Side-chain replacements in a minibinder against a thioredoxin-dependent peroxiredoxin

The target was a thioredoxin-dependent peroxiredoxin: MPDTLTETGQTAPDFTLPRDDGAPVTLSAQRPAPVVLYFYPKDDTSGCTKEAIAFSGLLAEFEAAGARVFGISKDSLAKHGKFRSKHELSVPLLSDEDGDVCERYGVWVEKSMYGKRFMGIERATVLIDGTGRIARIWRKVKVPGHAEEVLEAVRAL

The starting design was a helical minibinder of 67 residues: MSELERLLFELFLEFLMKRFYRRYRRLSERARRRIARRYFRRLKRILKNYDDPDEMLRAIKRFIASL

Folding the sequences together gives this model.
């Protein structure tokens, strides 16, 4: 199979997912705006909180660059609402609790702990350009500095 | 109980019984699990704050050390 770099330029899988603070979001309806999808394991953990705060803090700059930003996890809308309120998040959050978007984007992966295996969301980010094609993929994301790196990539489109 | 939660419980049970072997060695498996389930209720609250397997494992070990 090709690596992730050979998948750039492919059309991003379309979807409609519920949003905790607004109407459902359909990816293809965002065109011609570039779209940042960031996939994260679970609401209100240390890493996921820092990531959501970082994207929220840069949201105005993403919007000034013409892009839309959405966080995606398997948490329910109710959990998203609590997460948003607790940390005063501005980044939109989408629920894949009842969907298969994480699976179709290849971020529902096998993880290991003490020799035991289980399924979970890999922290990953996908930049989709204004034609709906995947421009860049970050996998196994480390949160410090990441949102800033993604903003730079958006600006370079 | 989710698959990850079940896995976390089994790891906790293993580490707890190893740490307190002399105290629990004569108990049945059912009795050992009952004790572990009681403690696990508290540990679950702590584990909810982590999404990284290494952090979860460290949290389990710290919890047992505090008992």
């Amino acid at each position: 199979m090709p690596d992730t770099l050979t998948e750039t330029g492919q059309t991003a899988p379309d979807f409609t997912l519920p949003r905790d603070d607004g109407a459902p979001v359909t990816l293809s309806a965002q065109r011609p705006a570039p779209v940042v999808l960031y996939f994260y394991p679970k609401d209100d953990t240390s890493g996921c909180t820092k990531e959501a705060i970082a994207f929220s803090g840069l949201l105005a700059e993403f919007e000034a660059a013409g892009a839309r930003v959405f966080g995606i996890s398997k948490d329910s809308l109710a959990k998203h609402g609590k997460f948003r309120s607790k940390h005063e998040l501005s980044v939109p959050l989408l629920s894949d609790e009842d969907g298969d978007v994480c699976e179709r984007y290849g971020v529902w992966v096998e993880k290991s702990m003490y020799g035991k295996r289980f399924m979970g969301i890999e922290r990953a980010t996908v930049l989709i350009d204004g034609t709906g094609r995947i421009a860049r993929i970050w996998r196994k994301v480390k949160v410090p500095g990441h949102a800033e790196e993604v903003l730079e990539a958006v600006r370079a489109l | 109980m989710s698959e990850l939660e079940r896995l976390l419980f089994e790891l906790f049970l293993e580490f707890l019984m190893k740490r307190f072997y002399r105290r629990y060695r004569r108990l049945s498996e059912r009795a050992r699990r009952r004790i572990a389930r009681r403690y696990f209720r508290r540990l679950k609250r702590i584990l909810k704050n982590y999404d990284d397997p290494d952090e979860m494992l460290r949290a389990i070990k710290r919890f047992i050390a505090s008992l």

The site had two parts. Target residues M113, Y114, K116 and F118, on two strands and their connecting loop, met the binder's first and fourth helices. Target P41, T45, S46 and R123 formed a more polar patch, facing binder N49 and D51. All structures and outcomes here were computed, and no affinity was measured. Each candidate was made from and compared with the best design so far, called the reference.

The first candidate combined L8Q and L11V in helix 1, and computed binding went up sharply. Q8 still lay against target M113, and V11 kept the leucine's contacts with target M113, Y114 and K116. Elsewhere, binder K18 gained a hydrogen bond to target Y114, while binder P53 and I60 reached target S112 and M113, respectively. A shorter side chain at 11 may have let the helices settle closer, though the two effects were not separated. Both replacements were carried forward.

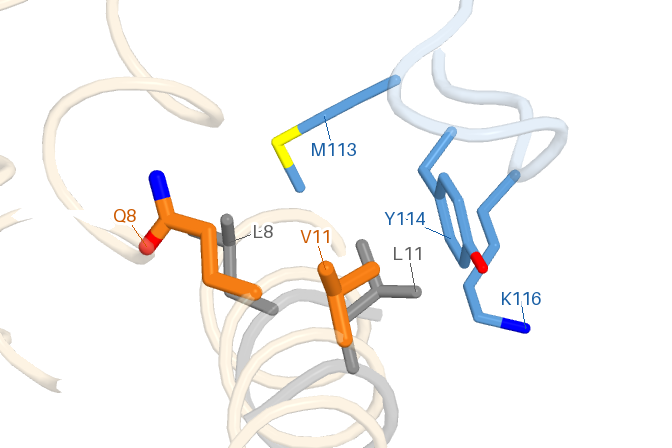
L11V and L8Q beside target M113, Y114 and K116, with old side chains gray, new ones orange and target residues blue. The close-ups each come from a single predicted structure, whose polar contacts are dashed; the text goes by what most predictions agree on, which may be fewer bonds.

M56L, in helix 4, scored below the new reference. Leucine touched target M113 as methionine had, but binder I60 lost its contact with that residue. The branched side chain probably fitted less easily around M113 than the flexible one.

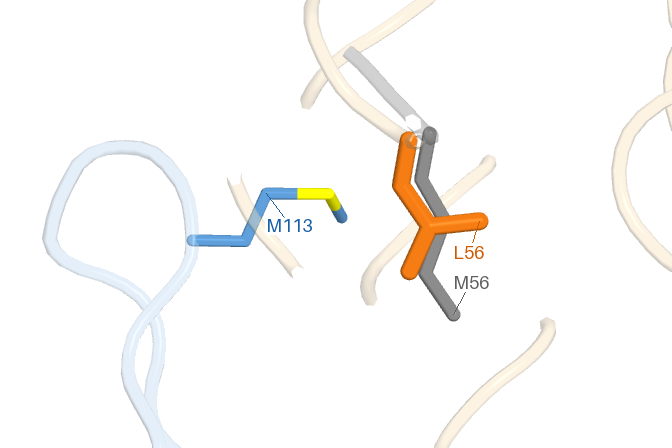
M56L beside target M113.

With L7G, E14D and K48E, computed binding fell steeply, and the binder could not be placed reliably. L7 had rested on target K116 and F118, whereas E14 only grazed target Y114, and K48 target K42, D44 and T45. Glycine removes a packing side chain and tends to destabilize helices, making it a plausible but unproven cause.

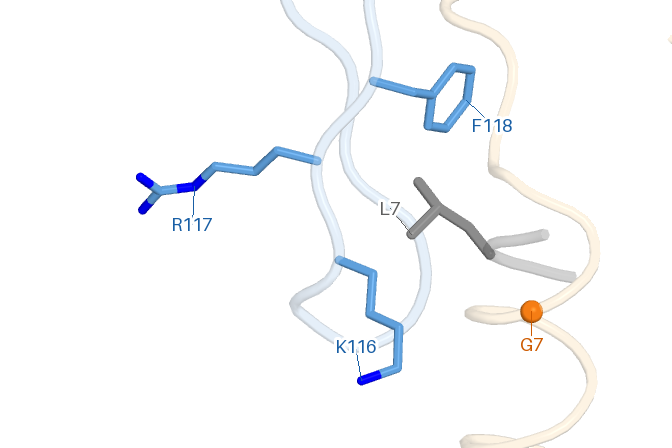
L7G laid onto the reference pose, with target K116, R117 and F118.

F15L, in helix 1, was expected to enhance affinity and entered the reference. Leucine kept the contact with target Y114, and binder E14 now lay against that ring and formed a salt bridge with target K116. Binder L7 gained target M113, while V11 lost it and binder P53 left target S112. Removing the bulky phenyl ring may have seated Y114 better along the helix.

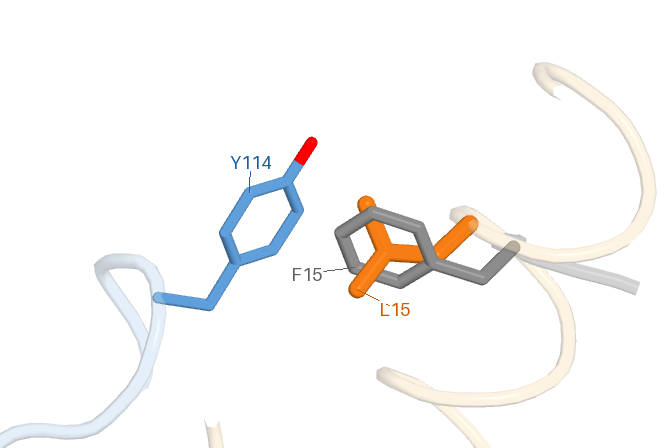
F15L beside target Y114.

The candidate carrying L7Q, K18M and Y50N scored far below the reference and had no dependable pose. Glutamine put a polar group where L7 had covered target M113, K116 and F118, and methionine could not reproduce K18's hydrogen bond to target Y114. Binder loop residue Y50 had only brushed target T45. Any of the three could have contributed.

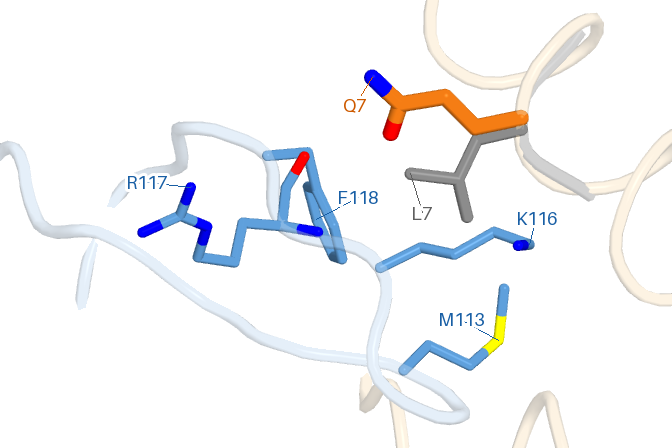
L7Q superimposed on the reference pose, with target M113, K116, R117 and F118.

E14Y alone lowered computed binding. Tyrosine preserved the contact with target Y114 but gave up the salt bridge to target K116. Although binder V11 regained target M113, the extra packing apparently did not make up for the charge pair.

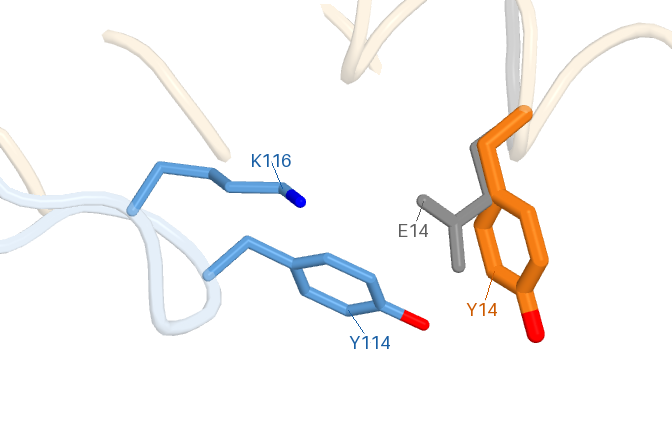
E14Y with target Y114 and K116.

Together, Q8Y and N49T were expected to reduce affinity. Threonine, in helix 3, retained the hydrogen bond to target S46, which ran between backbones and needed no particular side chain. Y8 pressed on target M113 where glutamine had hardly reached, but binder L7, P53 and M56 all lost that methionine, suggesting that the ring crowded them out.

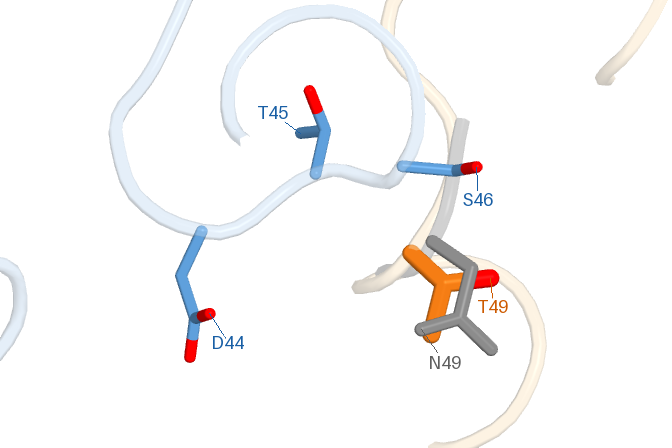
N49T with target D44, T45 and S46.

Pairing L4V with L57R sent computed binding far down and left the pose uncertain. L4 had touched target F118, and L57, in helix 4, had lain against target M113 and Y114. A charged arginine in that nonpolar seam was likely costly, although shortening residue 4 may also have mattered.

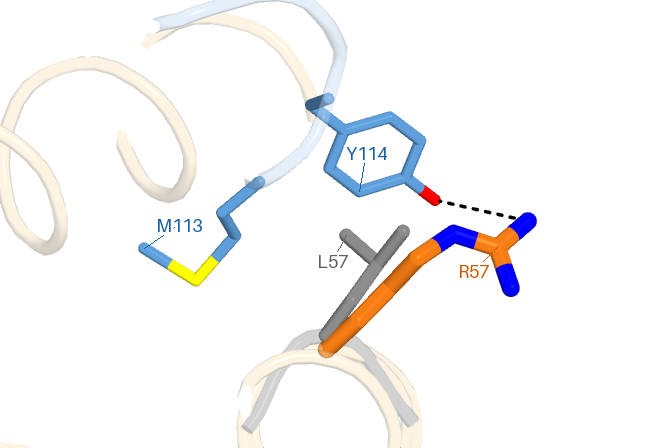
L57R beside target M113 and Y114.

L7I, Q8M and P53V scored about level with the reference and were not kept. I7 held target K116 and F118 but lost M113, which M8 now contacted more fully. V53 matched proline's contacts with target K111, M113 and F118. Binder E3, V11 and D51 gained contacts with target F118, M113 and the C48 backbone, respectively, while binder I60 lost M113. These moderate nonpolar replacements seemed to redistribute packing without a net benefit.

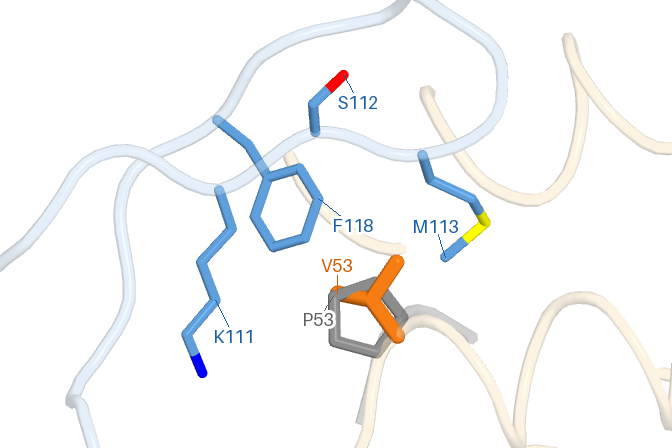
P53V among target K111, S112, M113 and F118.

L7W, E14W and K48L brought a large drop in computed binding, with no trustworthy model of the complex. E14W removed the charge that paired with target K116, and W7 may have been too large for leucine's place against target M113, K116 and F118. Binder K48 had made only glancing contact with target D44 and T45.

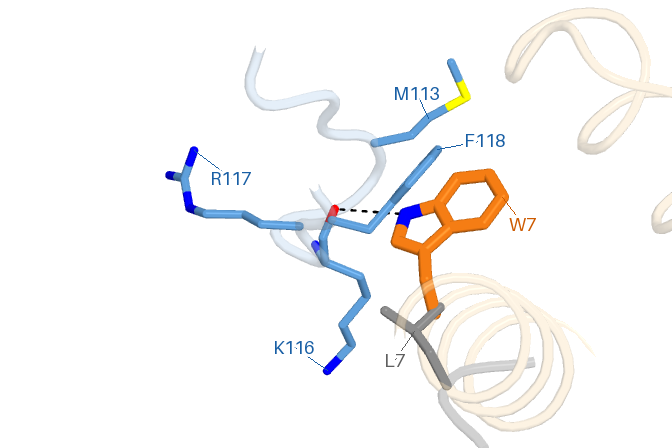
L7W with target M113, K116, R117 and F118.

A candidate with L7M, E10D and E14N, all in helix 1, scored far below the reference. M7 kept all of leucine's partners, and binder V11 regained target M113. However, the shorter D10 scarcely reached target K116, and N14 lost both target Y114 and the salt bridge to K116. This pattern pointed to the reach and charge of the glutamates, without isolating either.

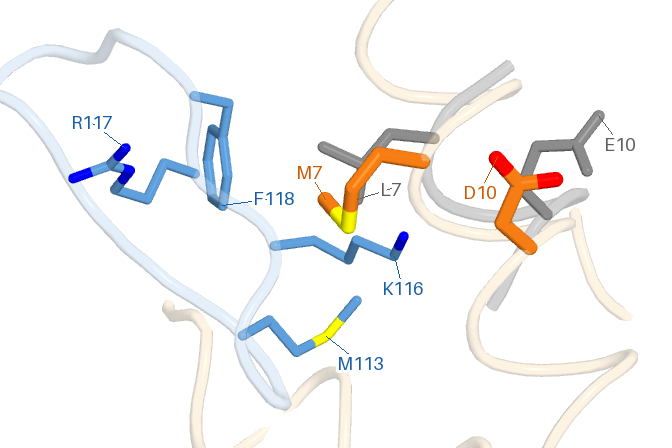
L7M and E10D with target M113, K116, R117 and F118.

L15Y was expected to reduce affinity greatly. Tyrosine still met target Y114, but binder L57 came away from target M113. Since phenylalanine had also scored below leucine, an aromatic ring seemed too bulky here, and the hydroxyl may have added a cost of burial.

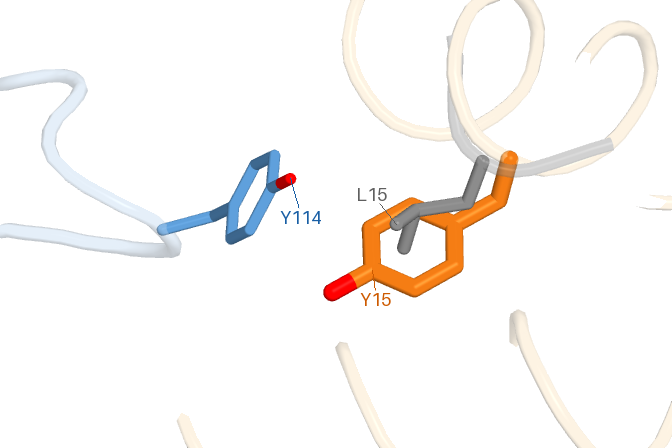
L15Y beside target Y114.

When L4I, L7A and E10P were combined, computed binding dropped heavily and no clear pose emerged. The original residues had together covered target M113, K116 and F118. Alanine offered less surface to pack, and proline, lacking a backbone amide hydrogen, probably disrupted helix 1. The milder L4I could not be judged separately.

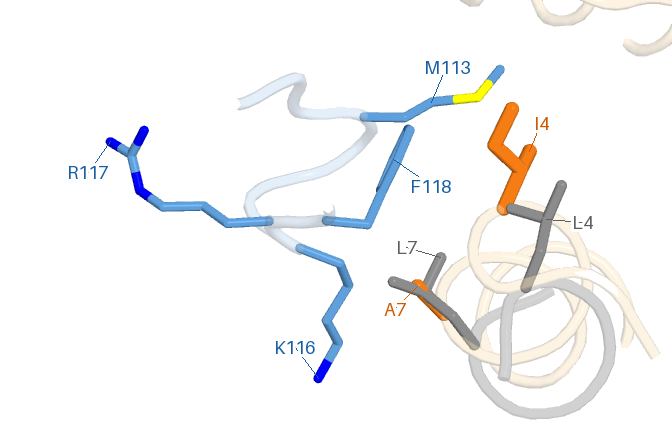
L7A and L4I with target M113, K116, R117 and F118.

P53L, early in helix 4, scored far below the reference. Leucine retained target K111 and F118, but binder positions 53, 56 and 60 all lost target M113. New contacts from binder E3 to target F118 and binder D51 to target G47 did not compensate. As valine had been tolerated in combination, leucine's greater length may have pushed the helix away.

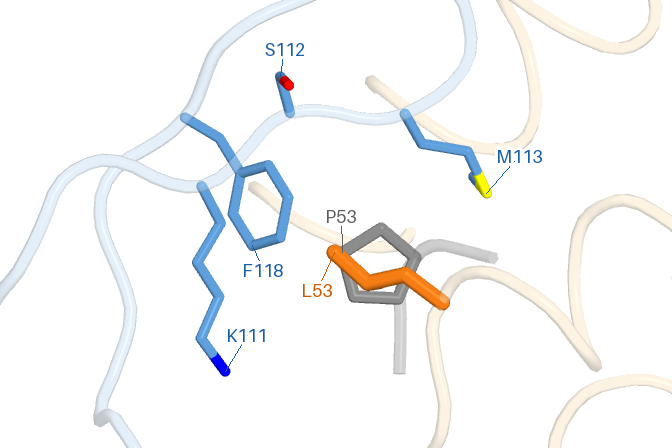
P53L among target K111, S112, M113 and F118.

With L7V, E29R and R32K, computed binding went up, and all three entered the reference. V7 stayed on target K116 and F118. It lost target M113, as did binder P53, but V11 regained that contact. Binder E3 now met target F118 and hydrogen-bonded to the backbone of target M119. Positions 29 and 32, in helix 3, had no consistent target contact before or after, so a closer fit around the smaller valine was the likeliest explanation, though indirect effects remained possible.

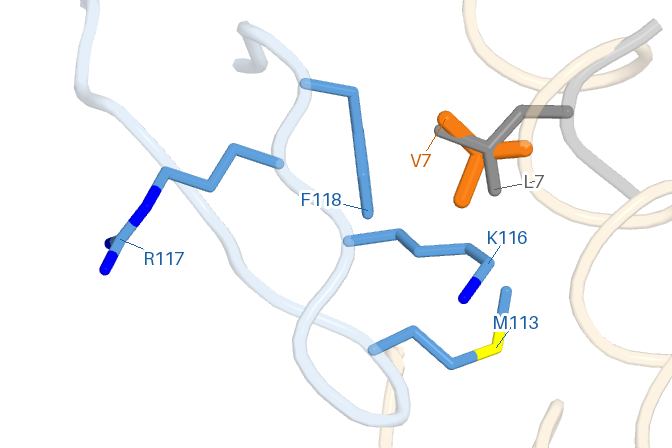
L7V with target M113, K116, R117 and F118.

V7Y, Q8S and I60W were expected to reduce affinity severely, and the binder's placement became unreliable. Large rings replaced V7, against target K116 and F118, and I60, against target M113, so crowding was plausible at either spot. Q8 had only skimmed M113.

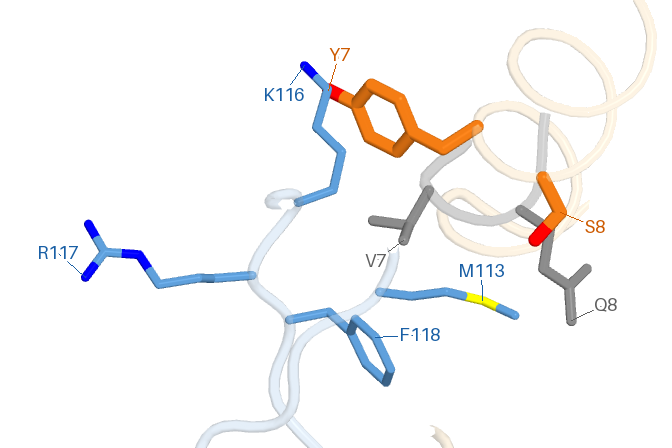
V7Y and Q8S with target M113, K116, R117 and F118.

The combination of E10K, E14Q and D51L scored far below the reference, without a credible pose. Binder loop residue D51 had touched target P41, T45 and C48, with a hydrogen bond to T45 and a salt bridge to target R123. Leucine could make neither bond. Meanwhile, Q14 removed a negative charge beside target K116 and K10 added a positive one, so both parts of the site probably suffered.

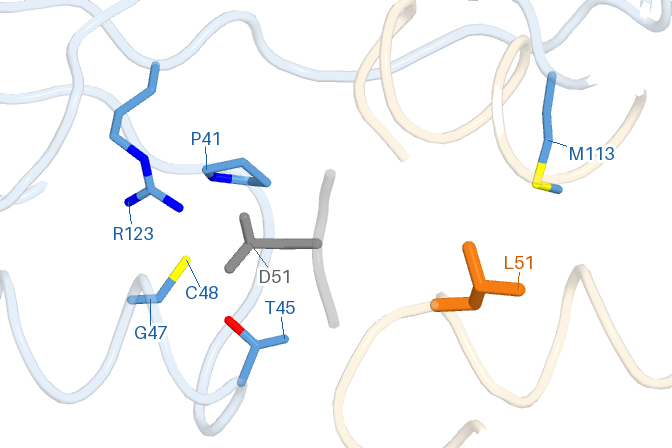
D51L laid onto the reference pose, with target P41, T45, G47, C48, M113 and R123.

The best design overall carried L7V, L8Q, L11V, F15L, E29R and R32K, and scored far above the start with a confidently predicted interface: MSELERVQFEVFLELLMKRFYRRYRRLSRRAKRRIARRYFRRLKRILKNYDDPDEMLRAIKRFIASL

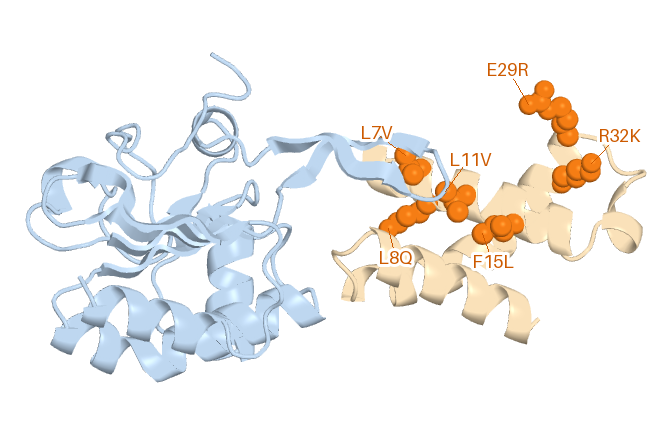
The final complex, with the target pale blue, the binder pale orange and side chains that differ from the start as orange spheres.

The predictions favored compact nonpolar side chains against target M113, Y114, K116 and F118: valine at binder positions 7 and 11 and leucine at 15, of which only the last was tested alone. Binder L4 and P53 covered target F118, while M56, L57 and I60 enclosed target M113. Around this core, the favored design kept polar partners: binder E10 and E14 for target K116, K18 for target Y114, E3 for the target M119 backbone, and D51 for target T45 and R123, with the binder backbone at 49 bonded to target S46. Among these, only E14 was supported by a single replacement.

The predictions disfavored aromatic rings at binder positions 14 and 15 and leucine at 53 or 56. On the weaker evidence of combined replacements, they also argued against tiny, polar or aromatic residues at 7, large rings at 8 or 60, arginine at 57, proline within helix 1, and removing the acids that faced target K116 and R123.